# Exploring a nanobody's interface with a DUF433 protein

The target is a bacterial DUF433 domain-containing protein: MKLDRITINPARMNGQPSIRDLRLTVRRVIELLALYPDRDDLRREYPELEDEDIRQALLYAAACLDDRIVESPVTYEVDPSASIAAH

The starting binder is a nanobody: QVQLQESGGGLVQAGSSLRLACAATGSISSINSMGWYRQAPGKQRGMVAIIFKPGITGYADSVKGRFTISRDNAKNTVYLQMNSLKPEDTATYYCHANFSIFLDLDNPEDNYWGQGTQVTVSS

Here is the predicted structure of the unmutated complex.
């Protein structure tokens, strides 16, 4: 999977996965999609954000959630350490 | 609970190479990133290199082109290959694992640290 729009820079945003050289993290892009369900409103407020940036942010999140989908939290309300304790 | 065990540190001369290893054990399925931080005396701990579950990596500017992070998923181990070492690379190097998909450094339950390994580079 090639995610060349997703960048990791320790000097910016504490190394959080981010979009290109923008001051926007992947987490923030996902939040913006929820806050601006109309894509035209999103483009108006964040004209620097490109469609490919959004696509790759979603693909990054999906790739990170693959193991979590198998372990689905639908049946439990746990902190991240609870599945570890099951050993 | 995840345990992180570093190895590979030492005393070397400038221009030399070292390879650090960090083996993760315990309930490791929730790890979303692993990386290396370093701390020299009197300085704050800083990120050196990190690798995320999808394979994306990041490096501090001071080490780009000289250090390479890699991962062996079968062994749950990350490596830091450190080439062309300089005296300013002298520090305690800490392995770090983060359970958050977005690298949330503020939640103690998402962050695990090794005990550190010393790297000393003489001129």
């Amino acid at each position: 999977m090639k995610l060349d729009r997703i960048t990791i820079n320790p000097a910016r945003m504490n190394g959080q996965p981010s979009i290109r050289d923008l001051r926007l993290t992947v987490r923030r892009v996902i939040e913006l999609l929820a806050l601006y369900p109309d894509r035209d409103d999103l483009r108006r407020e964040y004209p620097e954000l490109e469609d490919e940036d959004i696509r790759q942010a979603l693909l990054y999140a999906a790739a990170c959630l693959d193991d979590r989908i198998v372990e689905s939290p639908v049946t439990y309300e746990v902190d991240p350490s609870a599945s570890i304790a099951a050993h | 609970q995840v345990q992180l065990q570093e190895s590979g540190g030492g005393l070397v001369q400038a221009g030399s190479s070292l390879r650090l290893a960090c083996a993760a054990t315990g309930s490791i399925s929730s790890i979303n990133s692993m990386g290396w931080y370093r701390q020299a005396p009197g300085k704050q701990r800083g990120m050196v290199a990190i690798i995320f579950k999808p394979g994306i990596t990041g490096y501090a500017d001071s080490v780009k082109g000289r250090f390479t992070i890699s991962r062996d998923n079968a062994k749950n181990t990350v490596y830091l290959q450190m080439n062309s070492l300089k005296p300013e690379d002298t520090a305690t190097y800490y392995c770090h694992a983060n359970f958050s998909i977005f690298l949330d450094l503020d939640n103690p339950e998402d962050n695990y640290w090794g005990q550190g390994t010393q790297v000393t580079v003489s001129s």

Residues are numbered sequentially along each chain, not by an antibody scheme. Every structure and outcome here is computed rather than measured.

The target site combines helical residues, including V26, R27, I30, Y60 and C64, with loop residues such as L3, I6, I8 and P17. The nanobody meets it through CDR2, CDR3 and framework residue M47.

## I101M

Q: What is the predicted consequence of I101M for target engagement?

A: Probably stronger engagement, and this mutant becomes the running best. In CDR3, I101 touches target C64 and makes a backbone hydrogen bond to target Y60. As the pose shifts, methionine keeps both and adds target A61 and L65. Its longer, flexible side chain likely reaches further along the helix.

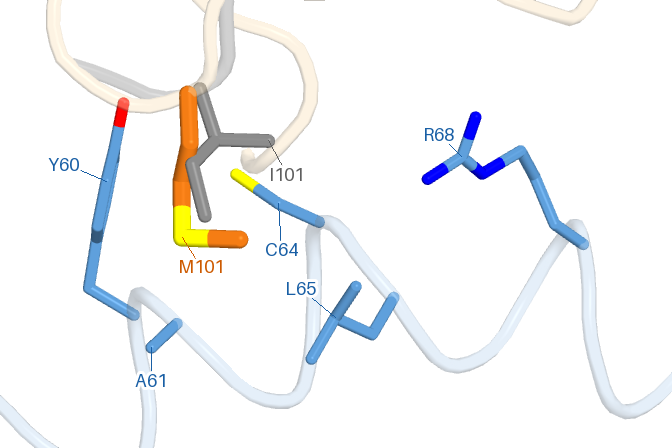
I101M near target Y60, A61, C64 and L65, with the old side chain gray, the new one orange and target residues blue. Throughout, dashed lines are the polar contacts of just the one model drawn; only those that persist from model to model count as bonds in the text.

## S29T

Q: Does binding get worse or better with S29T?

A: Most likely neither, so the running best stays. The CDR1 serine has no stable target contact, and threonine only grazes target D67. Its extra methyl seems to have little to do.

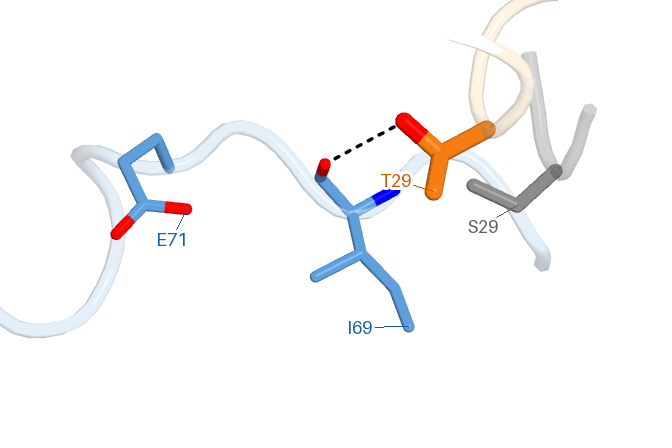
S29T near target I69 and E71.

## I50F and F52W

Q: Should I50F plus F52W go into affinity maturation?

A: No; the pair is predicted to undermine binding severely. In CDR2, I50 brushes target I8, while F52 rests against target I8, P17 and Y60. The mutant has no reliable pose. Larger side chains may crowd this patch, but neither can be blamed separately.

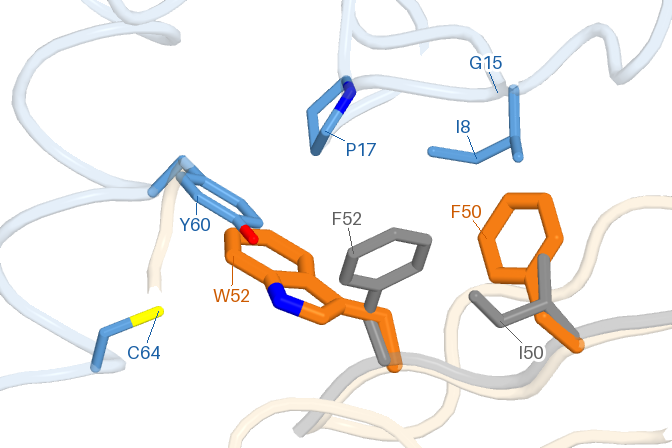
I50F and F52W overlaid on the earlier pose, near target I8, P17 and Y60.

## S30G

Q: True or false: compared with the running best, S30G changes binding very little.

A: True, by prediction, and it is not kept. The CDR1 serine's faint contact with target R68 disappears and the pose shifts, suggesting that this side chain contributes little.

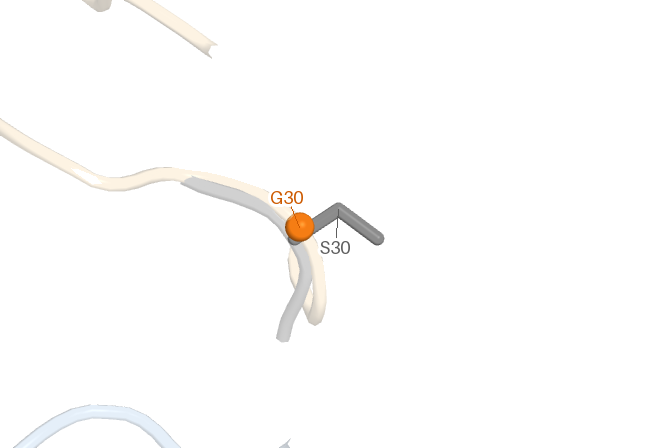
S30G, with the old binder overlaid on the new pose.

## I50L and F102Y

Q: Would I50L plus F102Y be preferred over the running best?

A: No, the running best is predicted to bind far better. The binder's I50 skims target I8, and CDR3's F102 lies against target V26, R27, I30 and Y60. No dependable pose emerges for the mutant. Tyrosine's hydroxyl may be unwelcome in a largely nonpolar patch, though I50L could also be responsible.

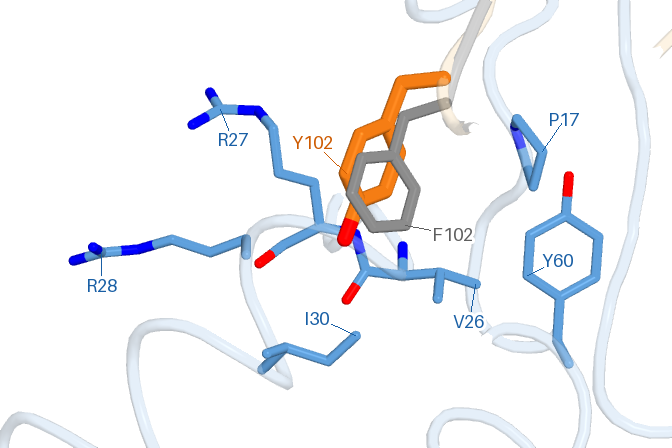
F102Y overlaid on the earlier pose, near target V26, R27, I30 and Y60.

## I56T

Q: What should I56T do to target engagement?

A: Probably weaken it, so it is dropped. CDR2's I56 nestles among target L3, I6, I8 and Y60, whereas threonine reaches only I8. The backbone hydrogen bond from binder M101 to target Y60 also goes. A smaller, polar side chain seems a poor match for this hydrophobic cluster.

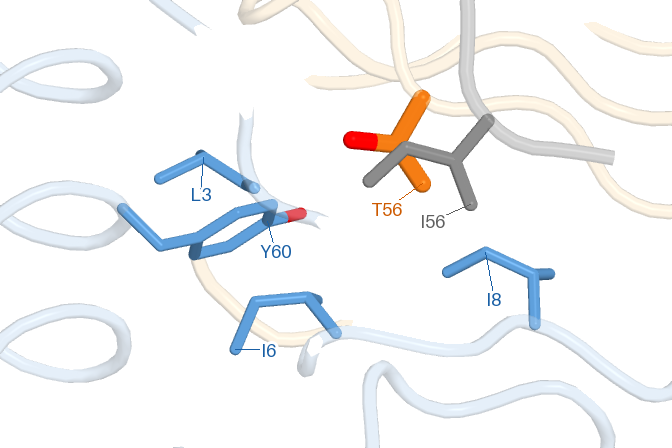
I56T near target L3, I6, I8 and Y60.

## F99L

Q: Is binding worse or better with F99L?

A: Better, most likely, and the substitution joins the running best. Neither side chain at this CDR3 position holds a steady target contact. Elsewhere, binder K53 gains contact with target C64 and binder F102 loses target Y60. These contacts do not clearly explain the gain.

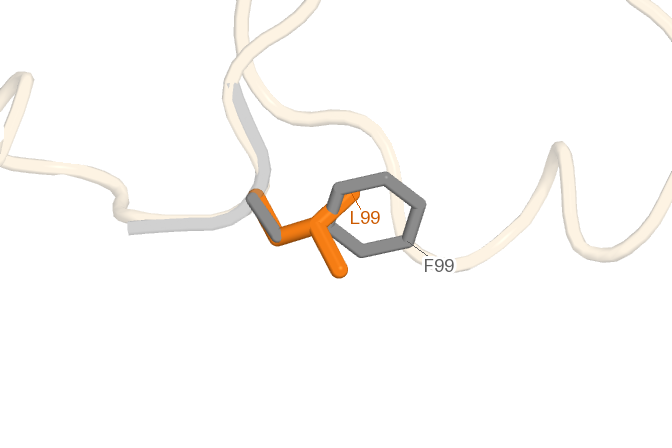
F99L, with the old binder overlaid on the new pose.

## G58V

Q: Does G58V belong in the affinity-maturation round?

A: No; it is expected to hurt binding badly. CDR2's G58 lightly touches target I8, and with valine the complex cannot be modelled confidently. There may be no room for a side chain, or the backbone may need glycine's flexibility.

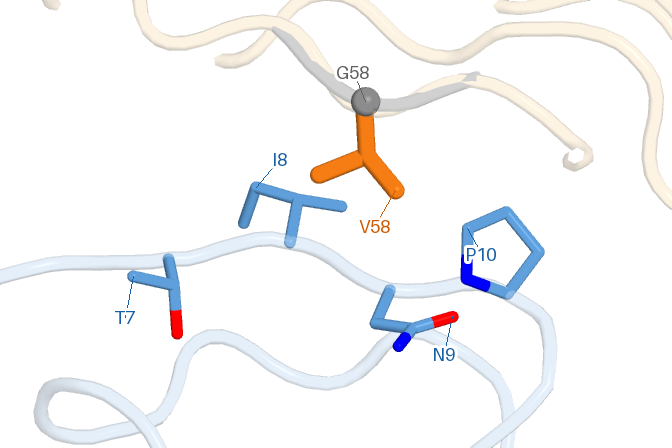
G58V overlaid on the earlier pose, near target T7, I8, N9 and P10.

## I56M and D110Y

Q: True or false: I56M plus D110Y changes binding very little.

A: False; predicted binding improves, and both are carried forward. The binder's M56 keeps isoleucine's contacts with target L3, I6 and Y60 but gives up I8. CDR3 position 110 has no stable contact before or after. The pose shifts, with binder M47 touching target G15 and binder F52 leaving target Y60. Methionine preserves the hydrophobic character, but neither substitution can take the credit alone.

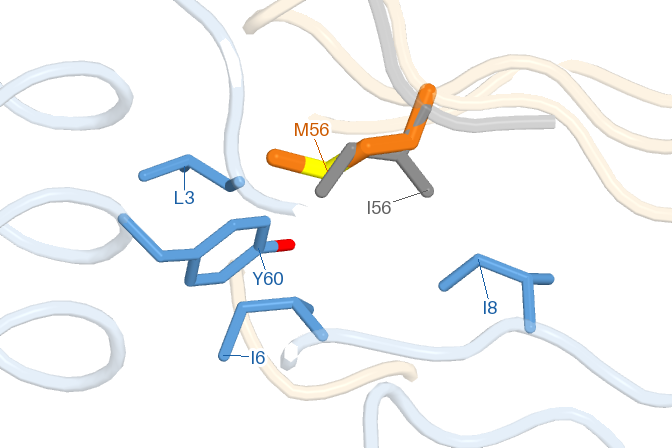
I56M near target L3, I6, I8 and Y60.

## K53Y

Q: Would K53Y be preferred over the running best?

A: No, the running best binds far better in the prediction. CDR2's K53 now lies against target C64 and hydrogen-bonds to the backbone of target C64 and D66. Tyrosine yields no trustworthy pose, perhaps because a rigid ring cannot place a donor where flexible lysine does.

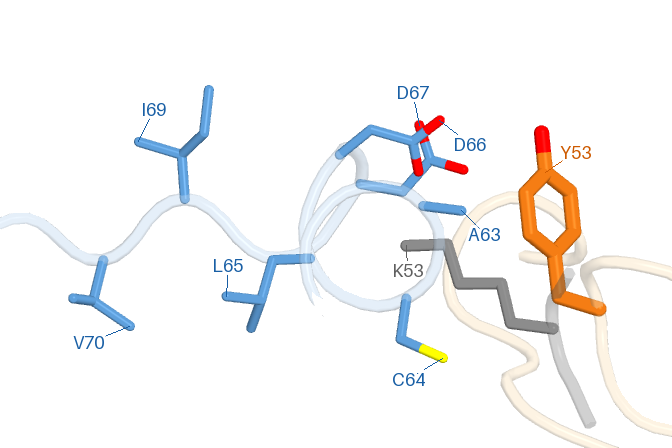
K53Y near target C64, D66 and D67.

## K53W

Q: What is the predicted effect of K53W on engagement?

A: Probably much weaker engagement, so lysine stays. Tryptophan trades lysine's contacts with target C64 and D66 for one with target R68. In the shifted pose, binder S29, I31 and N32 hydrogen-bond to that arginine too. The new bonds apparently cannot make up for the lost ones.

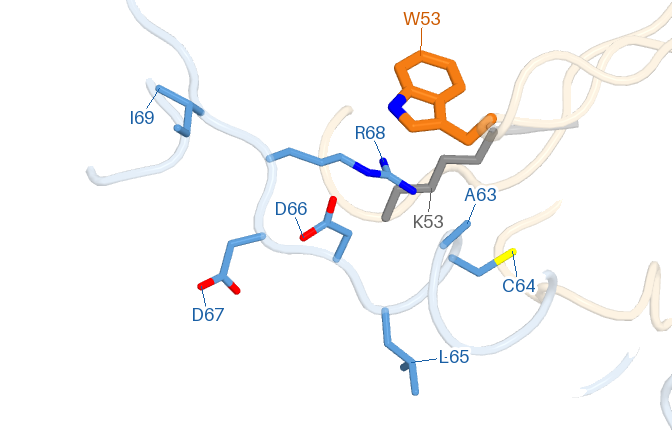
K53W near target C64, D66 and R68.

## F102L and L105I

Q: Does binding get worse or better with F102L plus L105I?

A: Much worse, most likely, and both are discarded. In CDR3, F102 covers target V26, R27 and I30, while L105 grazes target N14. The mutant has no convincing pose. Losing the ring is a plausible cause, but this pair cannot isolate it.

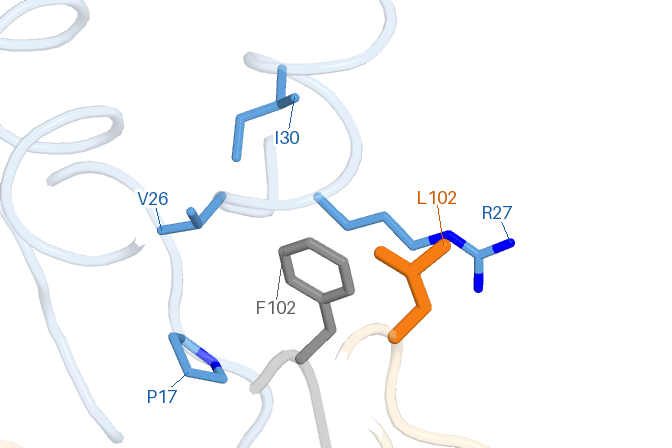
F102L overlaid on the earlier pose, near target V26, R27 and I30.

## P108E

Q: Should P108E go into affinity maturation?

A: Optional; predicted binding seems unaffected, and the running best keeps proline. Neither residue at this CDR3 position touches the target consistently, which may be why the added charge is tolerated.

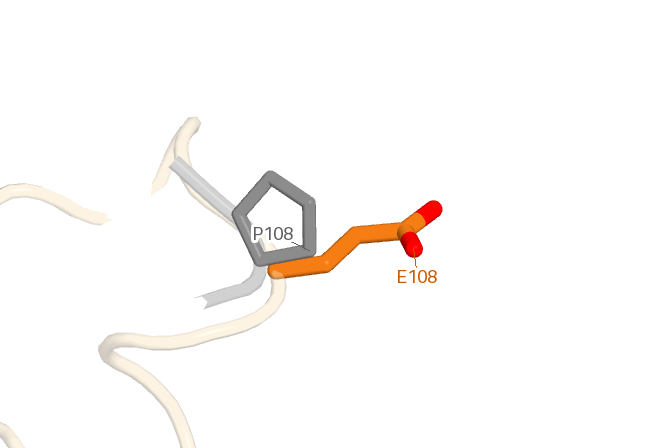
P108E in close-up.

## K53M

Q: True or false: K53M changes binding very little.

A: False; predicted binding deteriorates sharply, so it is dropped. Methionine is long and flexible like lysine, but lacks the charged amine that can hydrogen-bond to the backbone of target C64 and D66. No reliable pose results. Together with the tyrosine and tryptophan mutants, this suggests that the amine matters.

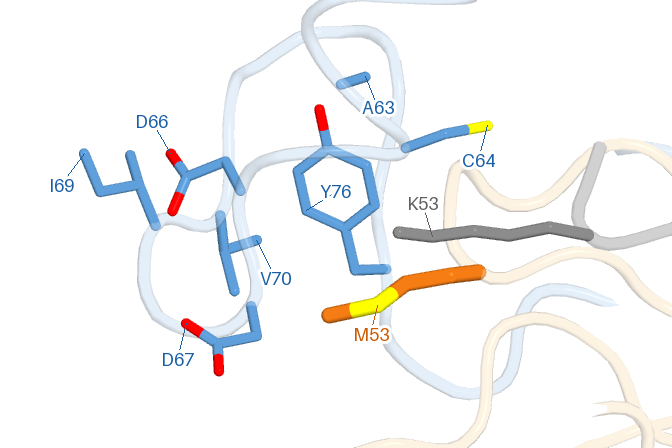
K53M near target C64, D66 and D67.

## M101I

Q: Would the reversion M101I be preferred over the running best?

A: No, the running best is expected to bind better. The pose shifts, and isoleucine retains the backbone hydrogen bond to target Y60 and contact with target A61 and C64, but loses L65. This supports the idea that methionine's reach helps.

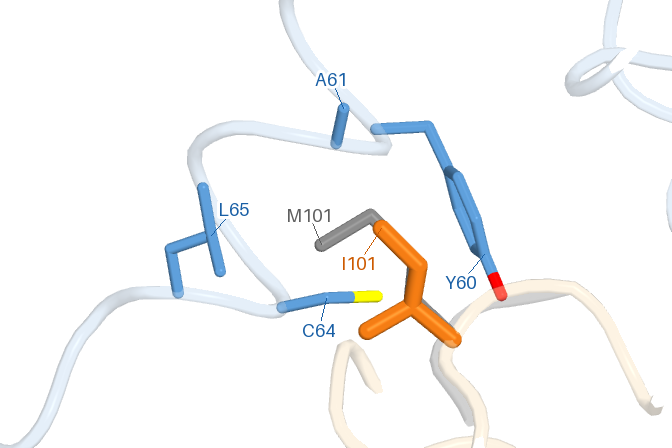
M101I near target Y60, A61, C64 and L65.

## F102L

Q: What should F102L alone do to engagement?

A: Probably weaken it greatly, so phenylalanine stays. Without the ring against target V26, R27 and I30, no credible pose is found. This substitution is enough to account for the earlier result with L105I, and suggests that the patch needs a broad, flat side chain.

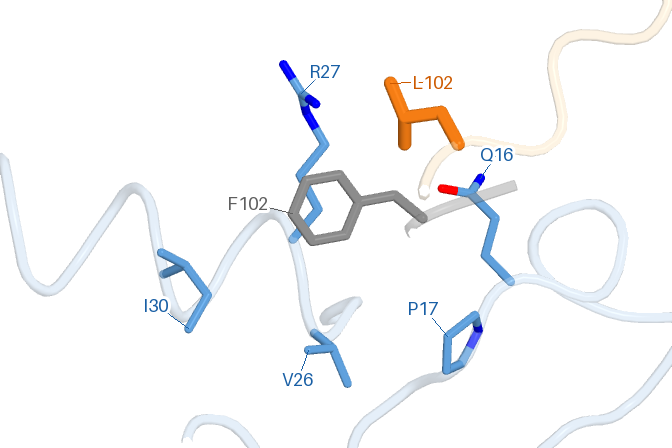
F102L overlaid on the earlier pose, near target V26, R27 and I30.

## P54L and T57K

Q: Is binding worse or better with P54L plus T57K?

A: Far worse, most likely, and neither is kept. In CDR2, P54 sits against target Y60, A63 and C64, while T57 brushes target I8. The mutant cannot be placed with confidence. Losing proline may reshape the loop, or lysine may fit poorly; the two effects cannot be separated.

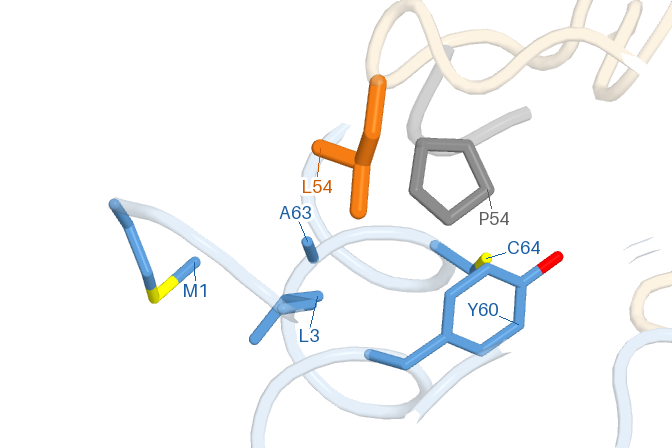
P54L overlaid on the earlier pose, near target Y60, A63 and C64.

## What this target wants

The best design overall carries I56M, F99L, M101 in place of isoleucine, and D110Y: QVQLQESGGGLVQAGSSLRLACAATGSISSINSMGWYRQAPGKQRGMVAIIFKPGMTGYADSVKGRFTISRDNAKNTVYLQMNSLKPEDTATYYCHANLSMFLDLDNPEYNYWGQGTQVTVSS

It is predicted to bind far better than the starting nanobody, with moderate confidence in the modelled interface.

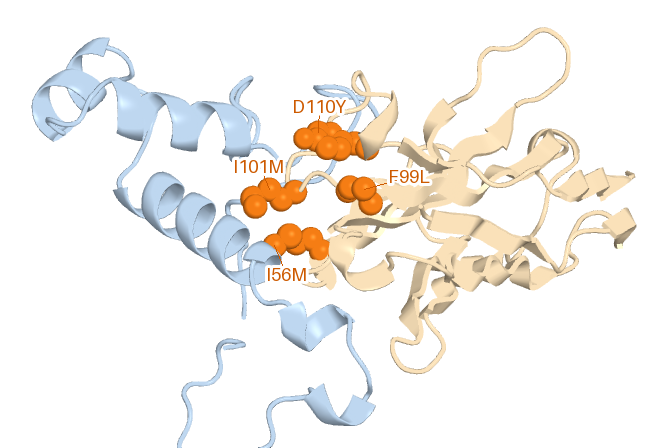
The final complex, with the target pale blue, the binder pale orange and side chains that differ from the start as orange spheres.

The predictions favor a mostly hydrophobic interface built on CDR2 and CDR3. In CDR3, they favor methionine at 101, reaching target A61, C64 and L65, and phenylalanine at 102 against target V26, R27 and I30. In CDR2, they favor lysine at 53 for the backbone of target C64 and D66, a sizeable nonpolar residue at 56 for target L3, I6 and Y60, and glycine at 58.

The binder's F52 and P54 also line the interface, though they change only in paired substitutions, and its M47 and L103 make contacts that go untested. L99 helps for reasons the contacts leave open, and Y110's own contribution is unknown.

The predictions argue against replacing the binder's K53 with an aromatic or nonpolar residue, swapping its F102 for leucine, making position 56 small and polar, or adding bulk at 58.